Student: What is the target, and where does the binder sit?

Tutor: It is the Shewanella transcriptional regulator VspR, or possibly one domain of it. The site is mostly helical, mixing positively charged and hydrophobic side chains. All structures and binding outcomes here are computed, not measured.

Student: The target sequence is: MTNETISLNQKLRKLLMQVEEGSIGRKQLIELAGNQFNLSKIQAQRLVARNIHALTTKDLIVATGKINARVYQITPELRAILQSNEYEITTKTHDKKDVSSNELITEETKTSTELKMLLGEIQAYQDYLNQFPQQNKTILSLLNKTRDHATDLYGRLSAIKKIIKASDIEDNITC

The starting minibinder, 66 residues long, is: SREDLEEELFEAEFEWDDKFNEFIDTVPFEFDENGNMKFNDEEREKFNKFIEAARKYQSKLIEYQQ

Here is the predicted structure of the unmutated complex.
Amino acid sequence: MTNETISLNQKLRKLLMQVEEGSIGRKQLIELAGNQFNLSKIQAQRLVARNIHALTTKDLIVATGKINARVYQITPELRAILQSNEYEITTKTHDKKDVSSNELITEETKTSTELKMLLGEIQAYQDYLNQFPQQNKTILSLLNKTRDHATDLYGRLSAIKKIIKASDIEDNITC
Amino acid sequence: SREDLEEELFEAEFEWDDKFNEFIDTVPFEFDENGNMKFNDEEREKFNKFIEAARKYQSKLIEYQQ
Repeated sequence: MTNETISLNQKLRKLLMQVEEGSIGRKQLIELAGNQFNLSKIQAQRLVARNIHALTTKDLIVATGKINARVYQITPELRAILQSNEYEITTKTHDKKDVSSNELITEETKTSTELKMLLGEIQAYQDYLNQFPQQNKTILSLLNKTRDHATDLYGRLSAIKKIIKASDIEDNITC
Repeated sequence: SREDLEEELFEAEFEWDDKFNEFIDTVPFEFDENGNMKFNDEEREKFNKFIEAARKYQSKLIEYQQ
């Protein structure tokens, strides 16, 4: 589940490799991303936020400071990963397969997002059955339709993930 | 500030996505005869954490919109 983030990770990797001091402010990183990749303010904010969240969750970046003055410190573990991945990228890139891989990853993301929302909806209907017993017949009908839809998306998502894995797509991060 | 709220909203969205992926990648998607999702205790916990993250995101979205 990292192929979509690999494309964004490569952009952030280039930015992080330019940080020689081992730390960078959040606003500075957003400004660099926007300027270097011609991104809108919201696009740059989203790129930075997504990748910082992923790296912080894995303890590869430490966030310090106030919300308006956050500073991100790059751990030695992350620096080593950045150097290893750059070497790997330069020796094994298959550009034409990368275009096809992006379309598969985009479809996986769309399917995943829809399923994610339907699972929340299913849980809401189950909660509502307890709250609104007079509406049970209507809520059960909606729940059954939503559950059938979610099952279809789950099968579709499973198929997409198998295709990506079998296609020898080397977008996985070696951790 | 509004920039701070945007950051919190994005962080909640990405946490929701992380918990979804942990759930969907490790838990079989099955329903019992009553239409309830079939979970053992560990699988229930992963689903609950996904739902908790979804509710936190919704709460942050409402806060951001005010």

Would p.Phe47Arg tighten or loosen its grip?

Tutor: Loosen it, by prediction. Phe47, in the binder's second helix, only grazes target Leu119 and Gln123. Arginine hydrogen-bonds to target Gln123 and Gln126, but binder Phe20 loses contact with target Ser112. The new bonds may not repay the cost of partly burying a charge. The starting design remains the current lead.

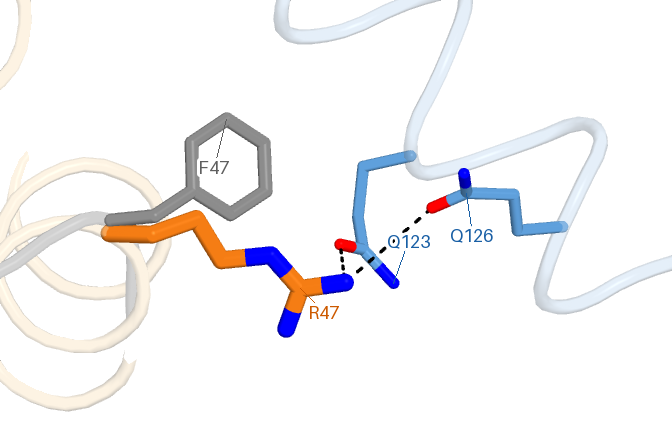
The p.Phe47Arg site with target Gln123 and Gln126, the old binder overlaid on the new pose (old side chain gray, new orange, target residues blue). Here and below, any dashes link polar atoms that lie close in one sampled model; the discussion ignores those that don't recur across predictions.

Student: Is the mutant with p.Phe10Val and p.Ile24Leu predicted to bind more strongly?

Tutor: No, it appears to bind more weakly. In the binder's first helix, Phe10 lies against target Gln45, Arg46 and Ala49, while valine reaches only Gln45. Binder Leu24 keeps isoleucine's contacts with target Leu115 and Tyr154, but neighboring Asp25 loses its salt bridge to target Lys161. Either mutation could be responsible.

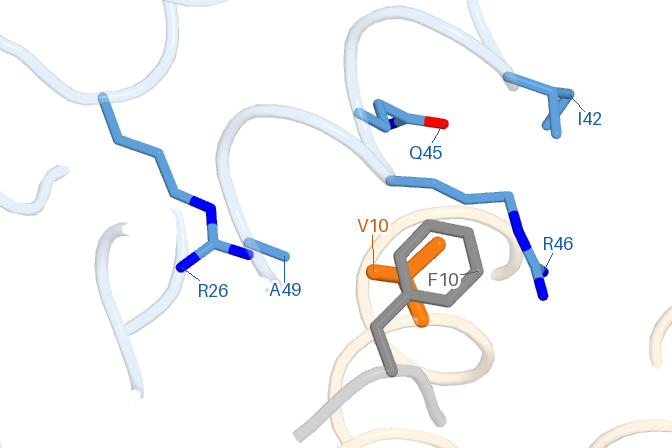
The p.Phe10Val site with target Gln45, Arg46 and Ala49.

Student: Would I regret ordering p.Trp16Arg with p.Phe29Leu?

Tutor: Not really; predicted binding is about the same, so the current lead stays. Binder Trp16 rests against target Lys116, where arginine brings like charges together. In the binder's loop, Leu29 keeps target Ala150 and Tyr154 but loses Leu119 and Thr151. New first-helix contacts with target Lys41, Ile42 and His53 may compensate.

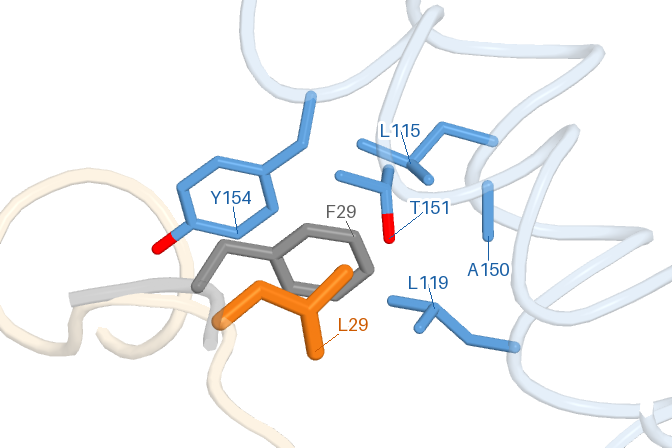
The p.Phe29Leu site with target Leu119, Ala150, Thr151 and Tyr154.

Student: Hypothetically, would p.Asp17Tyr make binding worse or better?

Tutor: Far worse, in the prediction. Asp17, in the binder's first helix, forms a salt bridge with target Lys116. Tyrosine removes the charge and adds bulk, either of which could hurt, but the mutant cannot be placed reliably enough to tell.

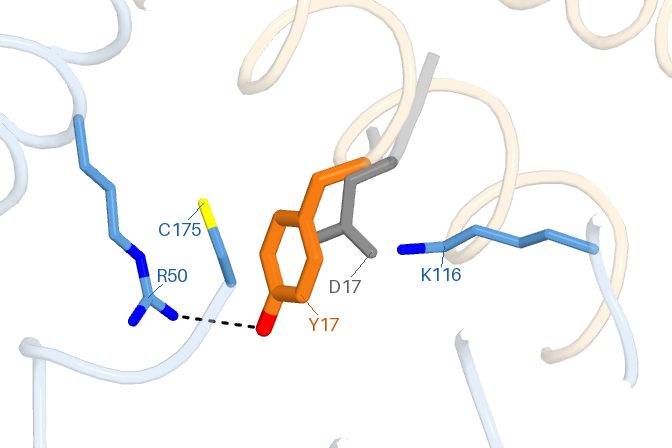
The p.Asp17Tyr site with target Arg50 and Lys116.

Student: Is binding gained or reduced with p.Met37Ile?

Tutor: Reduced, as modelled. Binder loop residue Met37 brushes target Leu119 and Ile122, whereas isoleucine makes no lasting contact. Interactions appear elsewhere, including a salt bridge from binder Glu11 to target Arg70, so the contacts don't readily explain the decline.

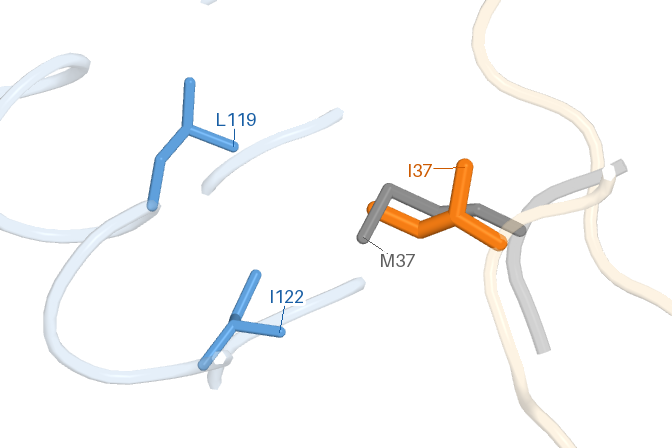
The p.Met37Ile site with target Leu119 and Ile122.

Student: I'm tempted to drop p.Phe20Ser from the panel. Would I miss a better binder?

Tutor: No, drop it; predicted binding falls sharply. Phe20, in the binder's first helix, nestles among target Ser112, Leu115, Lys116 and Leu119. Small, polar serine presumably cannot fill that space, and no dependable binding pose emerges.

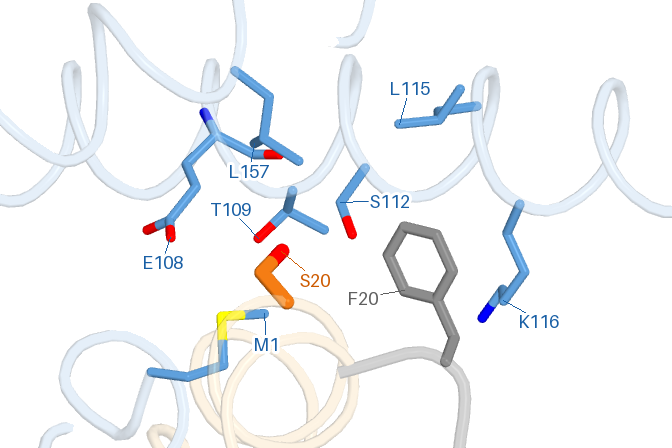
The p.Phe20Ser mutant overlaid on the earlier design's pose, with target Ser112, Leu115 and Lys116.

Student: Would p.Ile24Thr with p.Asp25Leu tighten or loosen the grip?

Tutor: Loosen it greatly, the prediction says, leaving the binder's placement uncertain. Threonine adds polarity where binder Ile24 meets target Leu115 and Tyr154, and leucine cannot replace Asp25's salt bridge to target Lys161. Both are plausible costs, but this mutant cannot separate them.

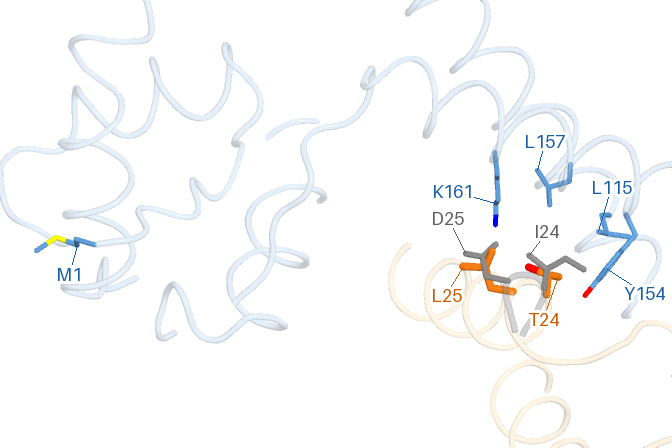
The p.Ile24Thr and p.Asp25Leu sites with target Leu115, Tyr154 and Lys161.

Student: Is the p.Asn36Met mutant predicted to bind more strongly?

Tutor: Yes, it appears to, and it becomes the current lead. Asn36, in the binder's loop, hardly reaches target Gln126, while methionine settles against it. Binder Glu7 also gains contact with target Ile67. A longer, flexible, nonpolar side chain probably suits this spot because target Leu129 and Leu143 lie nearby.

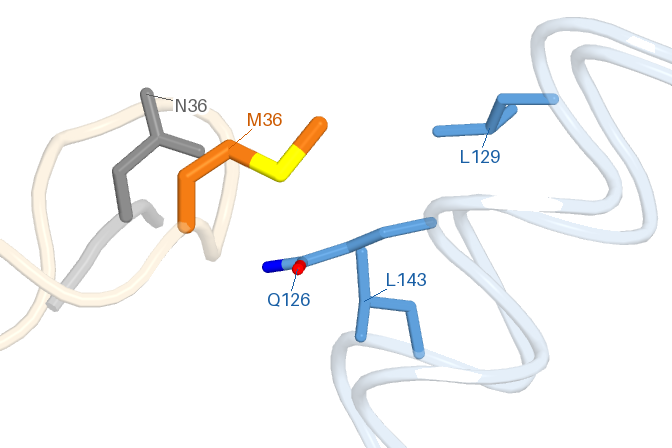
The p.Asn36Met site with target Gln126, Leu129 and Leu143.

Student: Is p.Glu7Leu with p.Phe14Asp something I'd regret ordering?

Tutor: Probably; computed binding is worse than the current lead's. In the binder's first helix, Glu7 forms a salt bridge with target Arg26 and touches Ile67; leucine merely leans on Arg26. Binder Asp14 takes over that bridge, but gives up phenylalanine's packing against target Ala49, Arg50 and His53. The relocated charge pair apparently doesn't cover the losses.

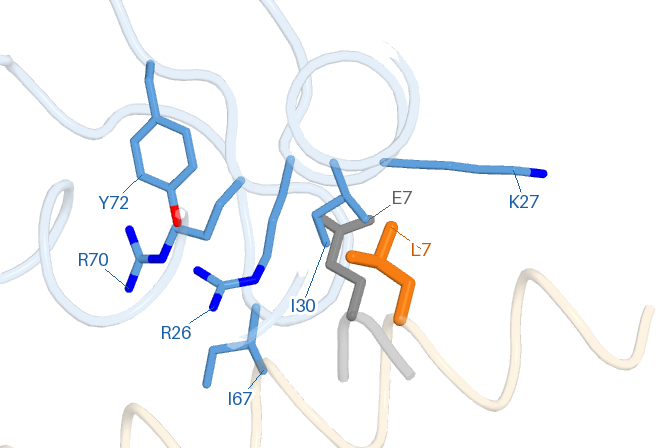
The p.Glu7Leu site with target Arg26 and Ile67.

Student: Hypothetically, would p.Phe20Val with p.Ile51Met make binding worse or better?

Tutor: Much worse, as computed, with no trustworthy pose. In the current lead, Phe20 reaches target Leu157 as well as its earlier partners, and second-helix Ile51 rests on target Gln123. Valine is hydrophobic but may be too short to replace the ring, though methionine could share the blame.

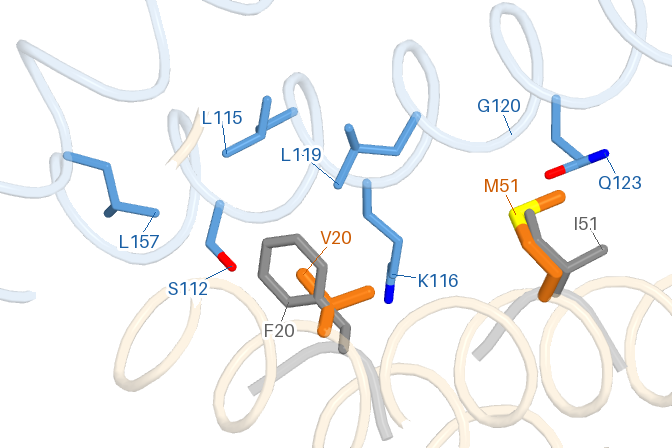
The p.Phe20Val and p.Ile51Met sites with target Leu115, Leu119, Gln123 and Leu157.

Student: Is binding gained or reduced with p.Glu6Gln plus p.Phe29Leu?

Tutor: Gained, by prediction, so both join p.Asn36Met in the current lead. Binder Glu6 skims target Gln45, whereas neutral glutamine lies against both Gln45 and Ile42. Nearby, binder Glu3 gains a backbone hydrogen bond with target Gln45, and binder Asp4 meets target Ile67. Binder Leu29 keeps target Leu119, Ala150 and Tyr154 but loses Thr151. Since p.Phe29Leu also appears in the comparable mutant with p.Trp16Arg, crediting glutamine is tempting, but neither mutation is tested alone.

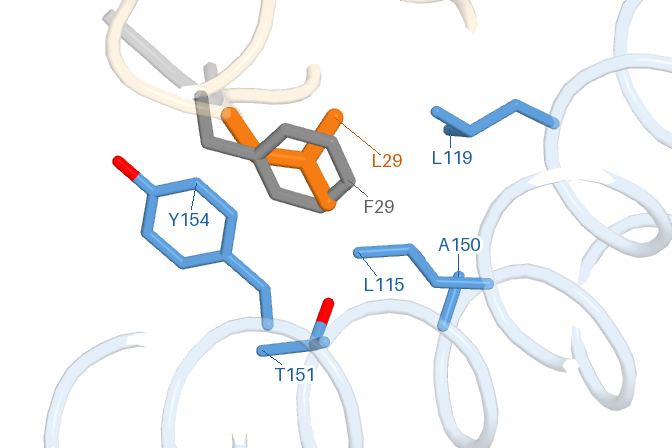
The p.Phe29Leu site with target Leu115, Leu119, Ala150, Thr151 and Tyr154.

Student: I'm tempted to drop p.Ile24Val. Would I miss a better binder?

Tutor: Yes, keep it; it is predicted to bind better and becomes the current lead. Near the end of the binder's first helix, valine keeps target Tyr154 and releases Leu115, while binder Phe23 gains contact with Tyr154. Trimming one carbon while staying nonpolar may let those rings meet.

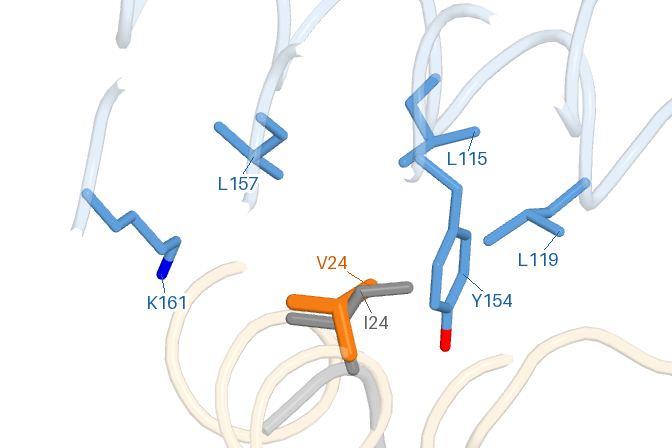
The p.Ile24Val site with target Leu115 and Tyr154.

Student: Would p.Phe20Tyr with p.Phe23Met tighten or loosen the grip?

Tutor: Loosen it greatly, as modelled. Binder Tyr20 hydrogen-bonds to target Ser112 and keeps Leu115 and Lys116, but loses Leu119 and Leu157. Binder Met23 retains target Leu119 but loses Tyr154, and binder Asn21 loses its hydrogen bond to target Lys161. The hydroxyl's bonds seem a poor trade for hydrophobic packing, though either mutation could dominate.

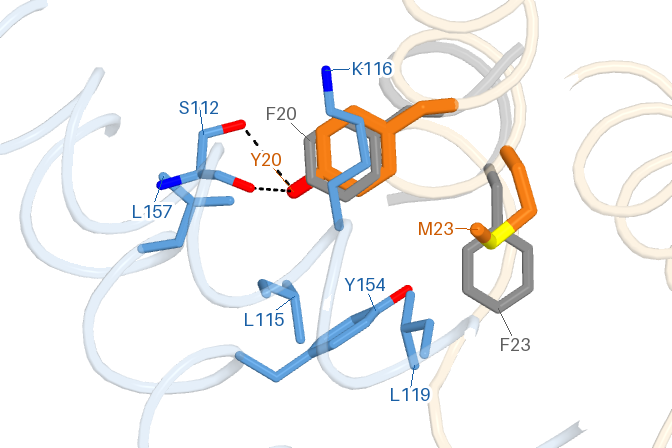
The p.Phe20Tyr and p.Phe23Met sites with target Ser112, Leu119, Tyr154 and Leu157.

Student: Is the p.Phe31Ile mutant predicted to bind more strongly?

Tutor: No, it appears to bind far more weakly. Binder loop residue Phe31 lies against target Arg147, which isoleucine scarcely reaches. Binder Met37 also loses its backbone hydrogen bond with target Gln126. An aromatic face suits arginine's flat, charged end, and may steady the whole loop.

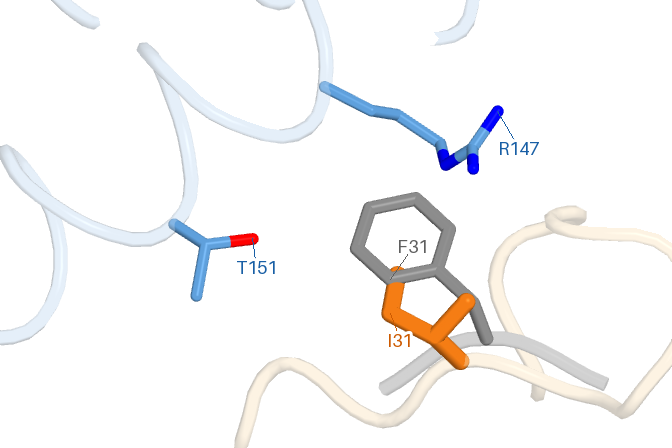
The p.Phe31Ile site with target Arg147 and Thr151.

Student: Would I regret ordering p.Phe50Arg?

Tutor: Probably; binding is expected to worsen. Phe50, in the binder's second helix, contacts target Lys116 and Leu119. Arginine keeps only Leu119, perhaps repelled by the lysine. Binder Leu29 gains target Thr151, but binder Met37 again loses its backbone bond with target Gln126.

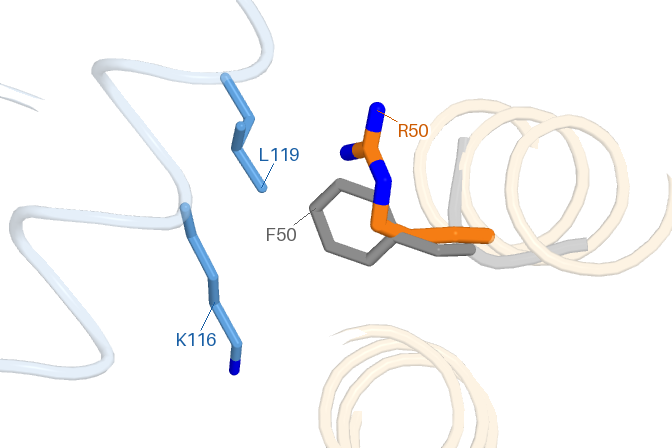
The p.Phe50Arg site with target Lys116 and Leu119.

Student: Which design comes out best overall?

Tutor: The current lead, carrying p.Glu6Gln, p.Ile24Val, p.Phe29Leu and p.Asn36Met. It is predicted to bind far better than the start, with a confidently modelled interface.

Its sequence is: SREDLQEELFEAEFEWDDKFNEFVDTVPLEFDENGMMKFNDEEREKFNKFIEAARKYQSKLIEYQQ

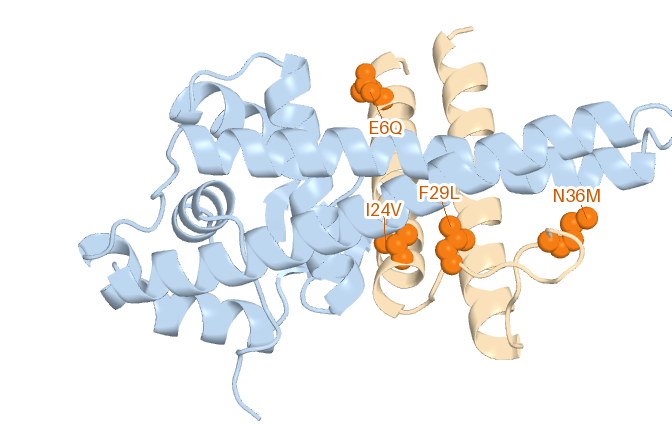
The whole final complex, with the target pale blue, the binder pale orange and side chains that differ from the start as orange spheres.

Student: So what does this target want from a binder?

Tutor: The predictions favor aromatic packing bordered by acidic residues. On the binder, single mutations argue most strongly for Phe20 against target Leu115 and Leu119, Phe31 against target Arg147, and Asp17 paired with target Lys116. They also support keeping binder Met37, Phe47 and Phe50. Binder Phe10, Phe14 and Phe23, and acidic Glu7 and Asp25, look useful too, though that evidence comes from paired mutations.

Around those anchors, the predictions favor a long nonpolar side chain at binder position 36, a compact one at 24, and Gln6 together with Leu29. They disfavor shrinking the rings at 20 and 31, placing arginine at 47 or 50, and trading hydrophobic packing for an extra hydrogen bond.